# Nanobody substitutions against a Haloglomus Hsp20 protein

The target was an Hsp20/alpha crystallin family protein from Haloglomus.

Target sequence: MTDPRHELELYREDDHYLVLAHIDAAPEDIDVKWVDGHLHVAAEHHHEGRTRVTHRDMTFPRAVDDGAITADYNESDDVLEIRLPIVGDRPQSRTVEVGRSE

Starting nanobody, numbered sequentially along the chain: DVQLVESGGGLVNPGGSLRLSCAASGRTDSINSMGWFRQAPGKEREFVVAIASNGRTVDAVSLEGRFTISRDNAKNTVYLQINSLRPEDTAVYYCASLSRNLIFPTPRPSFYDYWGQGTLVTVSS

Modelled complex:
């Protein structure tokens, strides 16, 4: 059974994805990486001298500009907010080229 | 004090469309964001879509873009356009408002200050 506290929630804001990760760990113990189209979120949890590591990963329906990903930790809710810009579409508009079928 | 009234729910066929409305009254000048949540029988309330006063939006990716929010500031009303309806979209749809000034609207229900009574959408199976 997957612990719901370790699930990644995926939302779309205008021109980027928003991932909410519910992590009870200090920001310095959280690692966020982009590898081969996957967002990886790992954390070290320190309790009574013991360390436990959690890891989750996620893919996205549309291409992500991996050079512009940001992460902000909200301490009041123990939520990591990750924003991933969507490549190739500016918010709400794009000219679609009409191709010819062969 | 803000009052929210949803309307437009009803019975629809699969594949159909429906537009819900949420009219705000009271201290509407204090509203920053408005959003839509839904609760199906036996399930937790889930976020659908929201819009902030600056026009920014957030929606749930799992809903595959079938749910679109729009706002008419002159009427203090937001709309939820629901397309390609499926039986699993059957739920009570709730409008909610948030006074806190955030750059992006939030999918977190705990942030919303006022809630409507809900309007039932039933998609026949």
């Amino acid at each position: 059974m997957t612990d719901p506290r370790h699930e990644l929630e995926l939302y779309r804001e205008d021109d980027h994805y928003l991932v909410l990760a519910h992590i009870d760990a200090a920001p310095e113990d959280i690692d966020v990486k982009w590898v081969d189209g996957h967002l990886h979120v790992a954390a070290e949890h320190h309790h009574e001298g013991r360390t436990r590591v959690t890891h989750r990963d996620m893919t996205f329906p549309r291409a992500v500009d991996d050079g512009a990903i940001t992460a902000d930790y909200n301490e009041s809710d123990d939520v990591l907010e990750i924003r991933l810009p969507i490549v190739g579409d500016r918010p709400q508009s794009r000219t679609v080229e009409v191709g010819r079928s062969e | 004090d803000v009052q929210l009234v949803e309307s437009g729910g009803g019975l629809v066929n699969p594949g159909g469309s429906l537009r819900l409305s949420c009219a705000a009254s009271g201290r509407t000048d204090s509203i920053n964001s408005m959003g839509w949540f839904r609760q199906a029988p036996g399930k937790e309330r889930e976020f659908v879509v929201a819009i902030a006063s600056n026009g920014r939006t957030v929606d749930a990716v799992s809903l595959e873009g079938r749910f679109t929010i729009s706002r008419d500031n002159a009427k203090n009303t937001v709309y939820l356009q629901i397309n390609s309806l499926r039986p699993e979209d059957t739920a009570v749809y709730y409008c909610a408002s948030l006074s806190r000034n955030l750059i992006f609207p939030t999918p977190r229900p705990s942030f919303y200050d006022y809630w409507g009574q809900g309007t039932l959408v039933t998609v026949s199976s």

All structures and effects on binding were computational predictions, not measurements.

## 1. Thr57Leu + Phe104Tyr

With Thr57Leu in CDR2 and Phe104Tyr in CDR3, computed binding went up from the starting design. Leu57 gave up threonine's side-chain hydrogen bond to target Asp14 but kept those involving the backbone. Tyr104 lay against target Glu13 and His16, as phenylalanine had, and added packing on Asp14 and a hydrogen bond to Asp15. Its hydroxyl may have suited this acidic loop, though neither substitution was isolated. The variant became the running best.

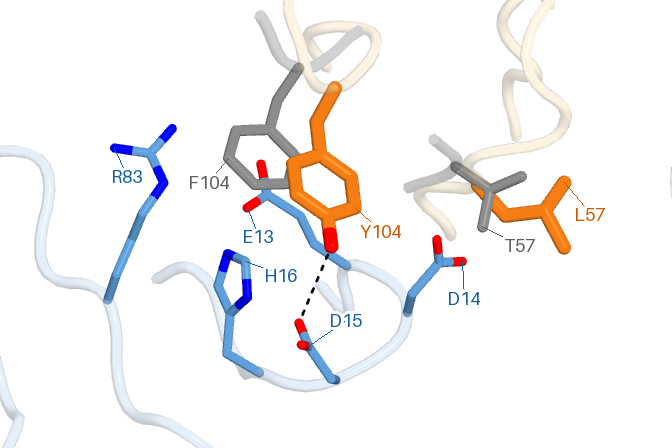
Thr57Leu and Phe104Tyr, with old side chains in gray, new ones in orange, and target Glu13, Asp14, Asp15 and His16 in blue. These views use one predicted model apiece and draw its polar contacts as dashes; the description keeps to bonds found in a majority of the models.

## 2. Asp59Asn + Arg108Thr

Asp59Asn + Arg108Thr came out far behind the running best in the prediction. In CDR2, Asp59 had paired its backbone with that of target Arg12. In CDR3, Arg108 had rested on target Leu20 and formed salt bridges with Asp77 and Glu81. The variant could not be placed reliably on the target, so the loss could not be traced to either position. Both substitutions were dropped.

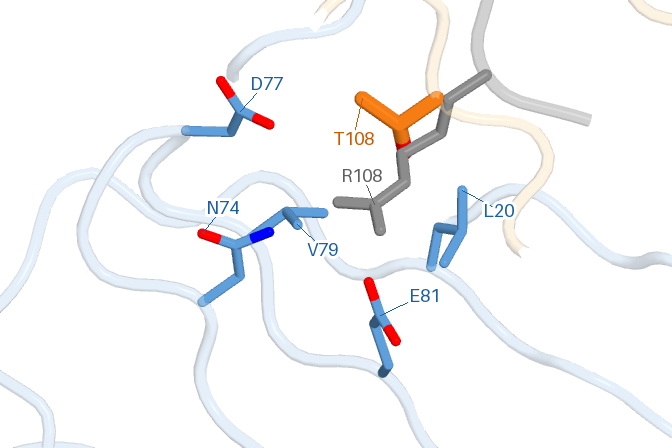
Arg108Thr with target Leu20, Asp77, Val79 and Glu81.

## 3. Tyr104Asp + Pro107Ala

The CDR3 pair Tyr104Asp + Pro107Ala was predicted to bind much more weakly and was discarded. Tyr104 had contacted the target from Glu13 to His16, while Pro107 had sat against target Tyr11 and Leu18. No dependable binding arrangement emerged. Aspartate may have been repelled by the acidic loop, and alanine offered less nonpolar surface and backbone rigidity than proline, but their effects could not be separated.

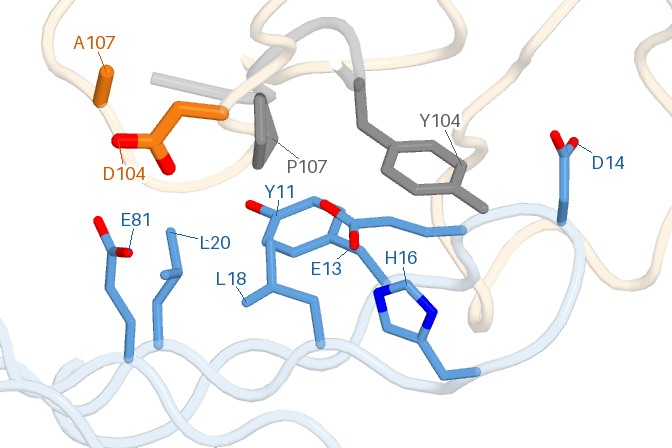
Tyr104Asp and Pro107Ala laid onto the earlier design's pose, with target Tyr11, Glu13, Asp14, His16 and Leu18.

## 4. Arg108Met

Arg108Met left computed binding about the same. Methionine lost the salt bridges to target Asp77 and Glu81, but it stayed against Leu20 and also lay along Asp77 and Val79. A positive charge was apparently dispensable here, perhaps because packing by a long, flexible, nonpolar side chain made up for it. The running best kept Arg108.

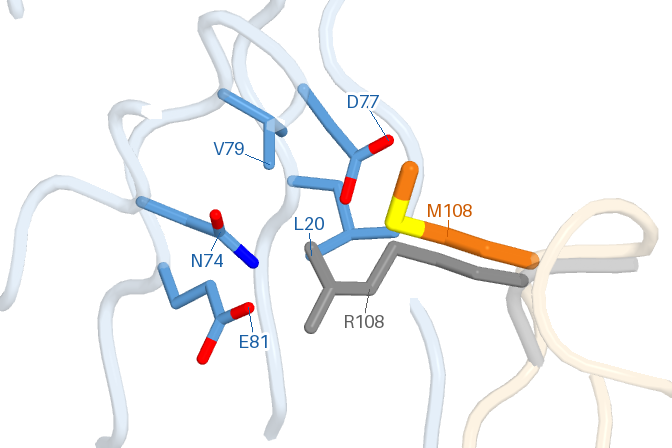
Arg108Met with target Leu20, Asp77, Val79 and Glu81.

## 5. Asp59Ser

Asp59Ser was expected to enhance affinity, and it entered the running best. Serine kept the main-chain hydrogen bond with target Arg12, and nearby, binder Arg56 gained a salt bridge to target Asp14. Since the contact at position 59 was unchanged, the benefit may have been indirect: a smaller, uncharged side chain could have let CDR2 settle more comfortably beside an acidic surface.

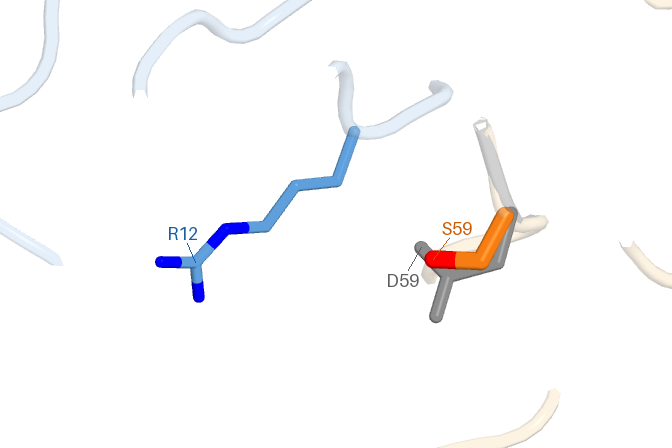
Asp59Ser beside target Arg12.

## 6. Pro107Phe

Computed binding went down sharply with Pro107Phe, and proline was retained. Its compact ring had fitted against target Tyr11 and Leu18, whereas the phenylalanine variant had no trustworthy placement. A hydrophobic side chain was evidently not enough. The larger ring may have crowded the site, or CDR3 may have depended on proline to hold its shape.

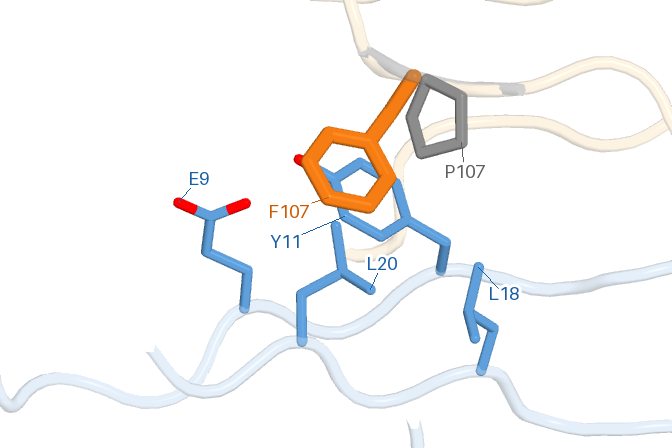
Pro107Phe laid onto the earlier design's pose, with target Glu9, Tyr11, Leu18 and Leu20.

## 7. Arg56Asn

Arg56Asn, in CDR2, ranked far worse and was not kept. The salt bridge to target Asp14 gave way to only a glancing contact. Elsewhere, binder Val61 lost its backbone hydrogen bond with target Leu10, and binder Arg108 lost its salt bridge to target Glu81, although binder Phe111 came to rest on target Asp77. These scattered changes suggested that the short, neutral residue had altered how the whole nanobody sat.

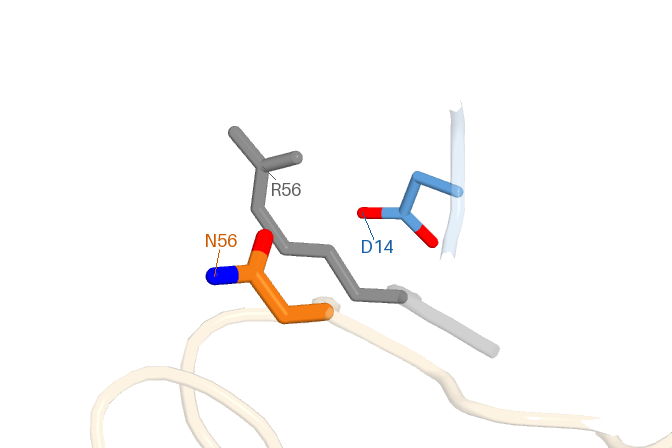
Arg56Asn beside target Asp14.

## 8. Leu57Met + Ser59Asn

Leu57Met + Ser59Asn was expected to reduce affinity greatly, so the running best stood. Leu57 and Ser59 had held target Asp14 and Arg12, respectively, through backbone hydrogen bonds. Such bonds can in principle survive a change of side chain, but the modelled complex was too uncertain to show what happened. Asn59 had also appeared in variant 2, which cast suspicion on it without isolating it.

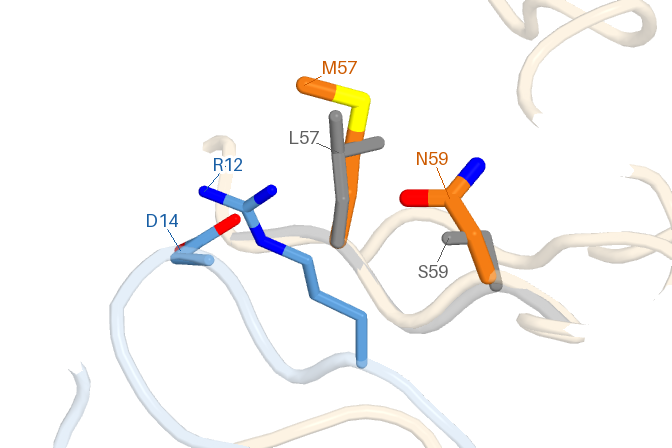
Leu57Met and Ser59Asn laid onto the earlier design's pose, with target Arg12 and Asp14.

## 9. Tyr104Asn + Pro107Arg

The prediction put Tyr104Asn + Pro107Arg far behind, with no well-defined position on the target. Asparagine removed the ring that had covered target Glu13 and Asp14, while arginine brought a long, charged chain to where proline had met target Tyr11 and Leu18. Either could have disrupted CDR3 packing, and neither was carried forward.

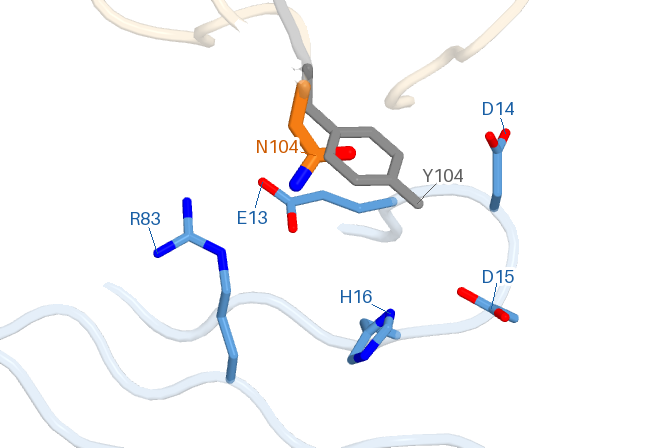
Tyr104Asn laid onto the earlier design's pose, with target Glu13, Asp14, Asp15 and His16.

## 10. Leu57Tyr + Tyr104Asp

The variant carrying Leu57Tyr + Tyr104Asp was predicted to bind more weakly and was set aside. Tyr57 preserved the backbone hydrogen bond to target Asp14 and added packing against that residue. Asp104 made no lasting contact with the target, where tyrosine had leaned on Glu13 and Asp14. Trading that ring for a negative charge near acidic residues seemed the likelier cause, though a cost from Tyr57 could not be excluded.

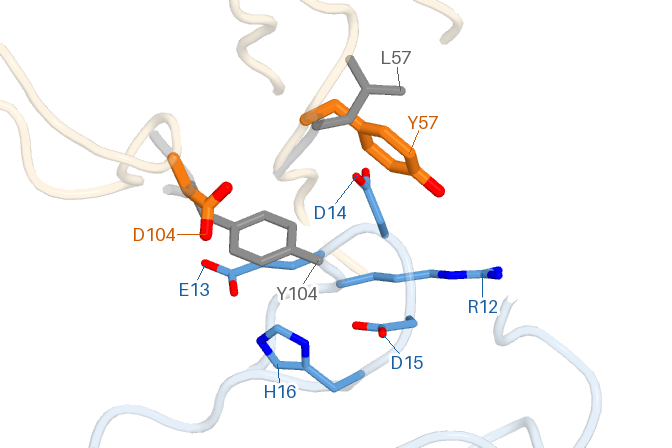
Leu57Tyr and Tyr104Asp with target Arg12, Glu13, Asp14, Asp15 and His16.

## 11. Leu57Phe + Tyr104Glu

Leu57Phe + Tyr104Glu sent computed binding steeply down, and the running best was unchanged. Without a credible model of the complex, the fate of the backbone bond from position 57 to target Asp14 was unknown. Glutamate, like aspartate, replaced the ring beside target Glu13 and Asp14 with a like charge. Repulsion was again plausible, but again an aromatic residue had arrived at position 57 at the same time.

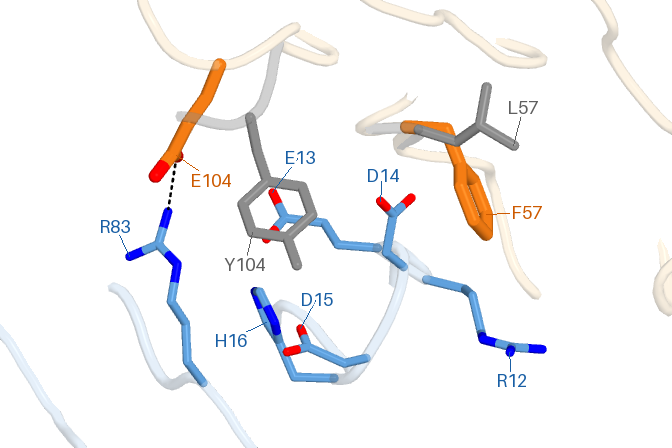
Leu57Phe and Tyr104Glu with target Arg12, Glu13, Asp14, Asp15 and His16.

## 12. Val58Thr

Val58Thr, in CDR2, came out ahead in the prediction and joined the running best. Threonine lay against target Glu13 just as valine had, while binder Arg56 lost its salt bridge to target Asp14. The contacts did not explain the gain. One possibility was that threonine, similar in shape to valine but bearing a hydroxyl, better suited a charged neighbor.

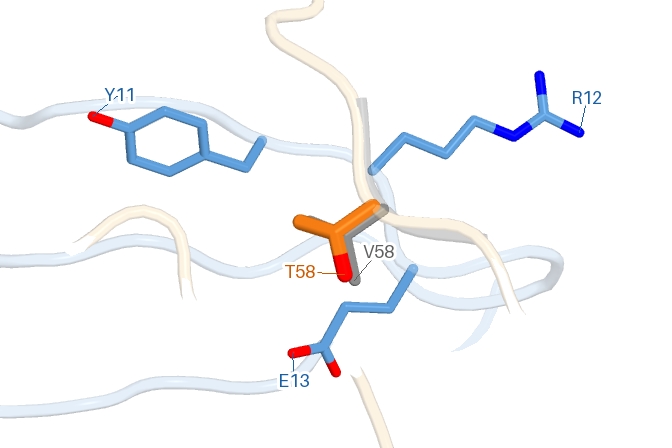
Val58Thr with target Tyr11, Arg12 and Glu13.

## 13. Arg108Met + Phe111Tyr

With Arg108Met + Phe111Tyr in CDR3, the nanobody was predicted to bind more tightly, and both substitutions were carried forward. Met108 gave up the salt bridges to target Asp77 and Glu81, kept the packing on Leu20 and Asp77, and reached Val79. Phe111 had made no persistent contact, whereas Tyr111 rested on target Asp77 and hydrogen-bonded to it. Since Arg108Met alone had been neutral in an earlier background, the gain probably came from the new hydroxyl or from the combination.

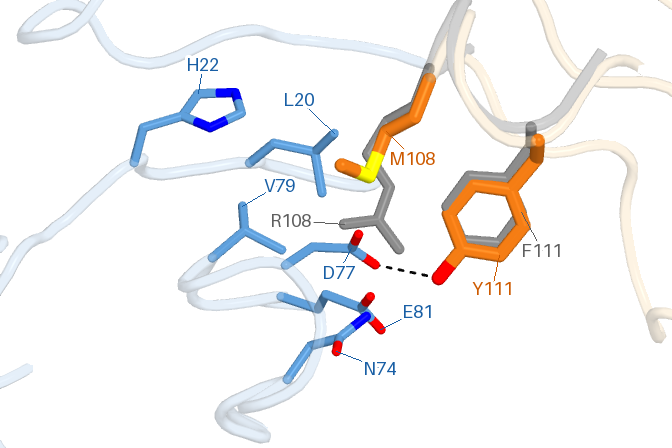
Arg108Met and Phe111Tyr with target Leu20, Asp77, Val79 and Glu81.

## 14. Leu57Thr + Tyr104Phe

Leu57Thr + Tyr104Phe, which restored the starting residues at both positions, ranked about level with the running best and was not adopted. Thr57 regained its side-chain hydrogen bond to target Asp14. Phe104 lost tyrosine's hydrogen bond to that same residue but still covered target Glu13, Asp14 and His16. The changes may have offset each other, and the ring at position 104 appeared to matter more than its hydroxyl.

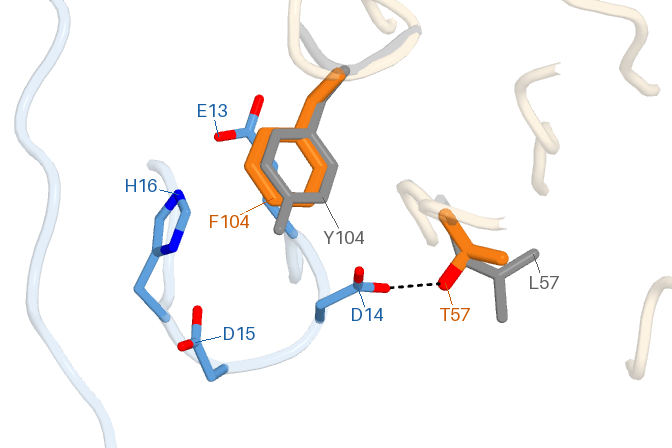
Leu57Thr and Tyr104Phe with target Glu13, Asp14, Asp15 and His16.

## 15. Arg56Tyr

Arg56Tyr was expected to reduce affinity, so arginine stayed. Both residues only brushed target Asp14, leaving no direct contact to account for the difference. Asparagine had also fared poorly here, which suggested that a positive charge near the target's acidic loop helped even without a steady salt bridge.

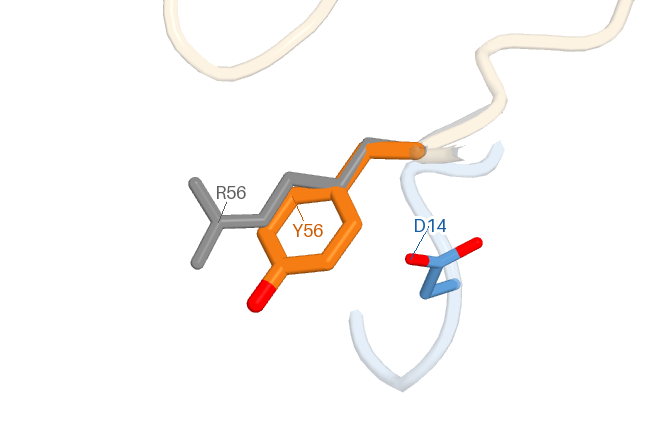
Arg56Tyr beside target Asp14.

## 16. Thr58Lys + Pro107Phe

Thr58Lys + Pro107Phe ranked far worse and was rejected. Thr58 had touched target Glu13, and Pro107 had nestled against target Tyr11 and Leu18, but the variant's placement was too doubtful to assign new contacts. Pro107Phe alone had caused a large drop in variant 6 and could have explained this one, so little could be concluded about Lys58.

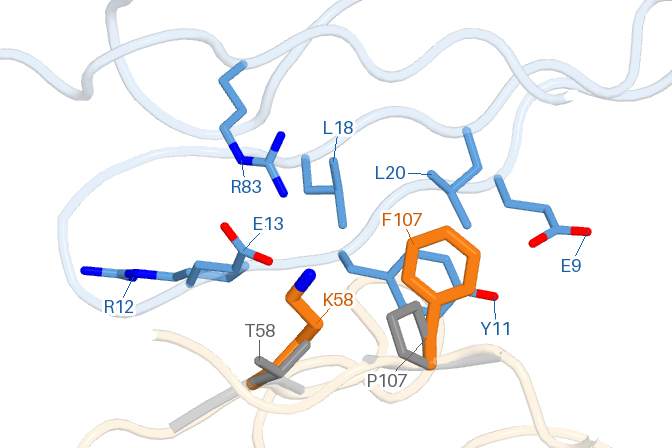
Thr58Lys and Pro107Phe laid onto the earlier design's pose, with target Tyr11, Glu13, Leu18 and Leu20.

## The overall best design

Variant 13 was the overall best, and it came out far ahead of the starting nanobody in the prediction, with a confidently modelled interface. It carried Thr57Leu + Val58Thr + Asp59Ser + Phe104Tyr + Arg108Met + Phe111Tyr.

Final sequence: DVQLVESGGGLVNPGGSLRLSCAASGRTDSINSMGWFRQAPGKEREFVVAIASNGRLTSAVSLEGRFTISRDNAKNTVYLQINSLRPEDTAVYYCASLSRNLIYPTPMPSYYDYWGQGTLVTVSS

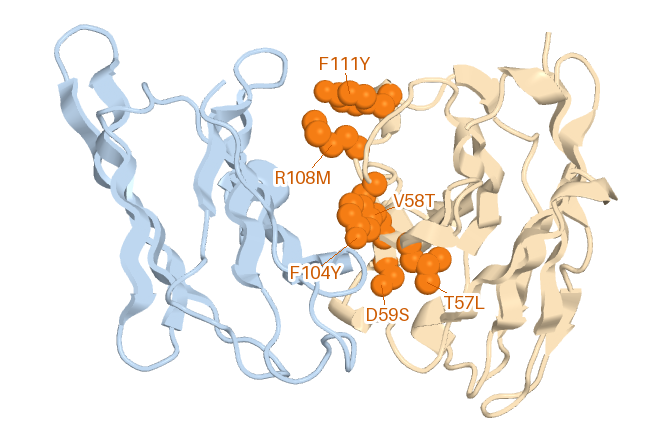
The whole final complex, with the target in pale blue, the binder in pale orange and the side chains that differ from the start as orange spheres.

## What the target wanted from a binder

The predictions favored backbone pairing of binder residues 57, 59 and 61 with target Asp14, Arg12 and Leu10, respectively. The preferred CDR2 side chains were arginine at 56, threonine at 58 and serine at 59, with leucine or threonine workable at 57. Framework residues also took part, although they were never varied: Phe47 and Ala60 lay against target Tyr11, Val61 packed among target Leu10, Tyr11, Arg12, Tyr17 and Pro61, and binder Glu64 formed a salt bridge with target Arg12.

In CDR3, the predictions favored an aromatic ring at 104 over target Glu13, Asp14 and His16, and proline at 107 against target Tyr11 and Leu18. They also favored methionine at 108, beside target Leu20 and Val79, when paired with a tyrosine at 111 that hydrogen-bonded to target Asp77.

The clearest things to avoid were replacing binder Arg56 with a neutral residue and putting a bulky ring in place of Pro107. Acidic or small polar residues at 104, alanine or arginine at 107, and asparagine at 59 also accompanied weaker computed binding, but each was tried only alongside another substitution.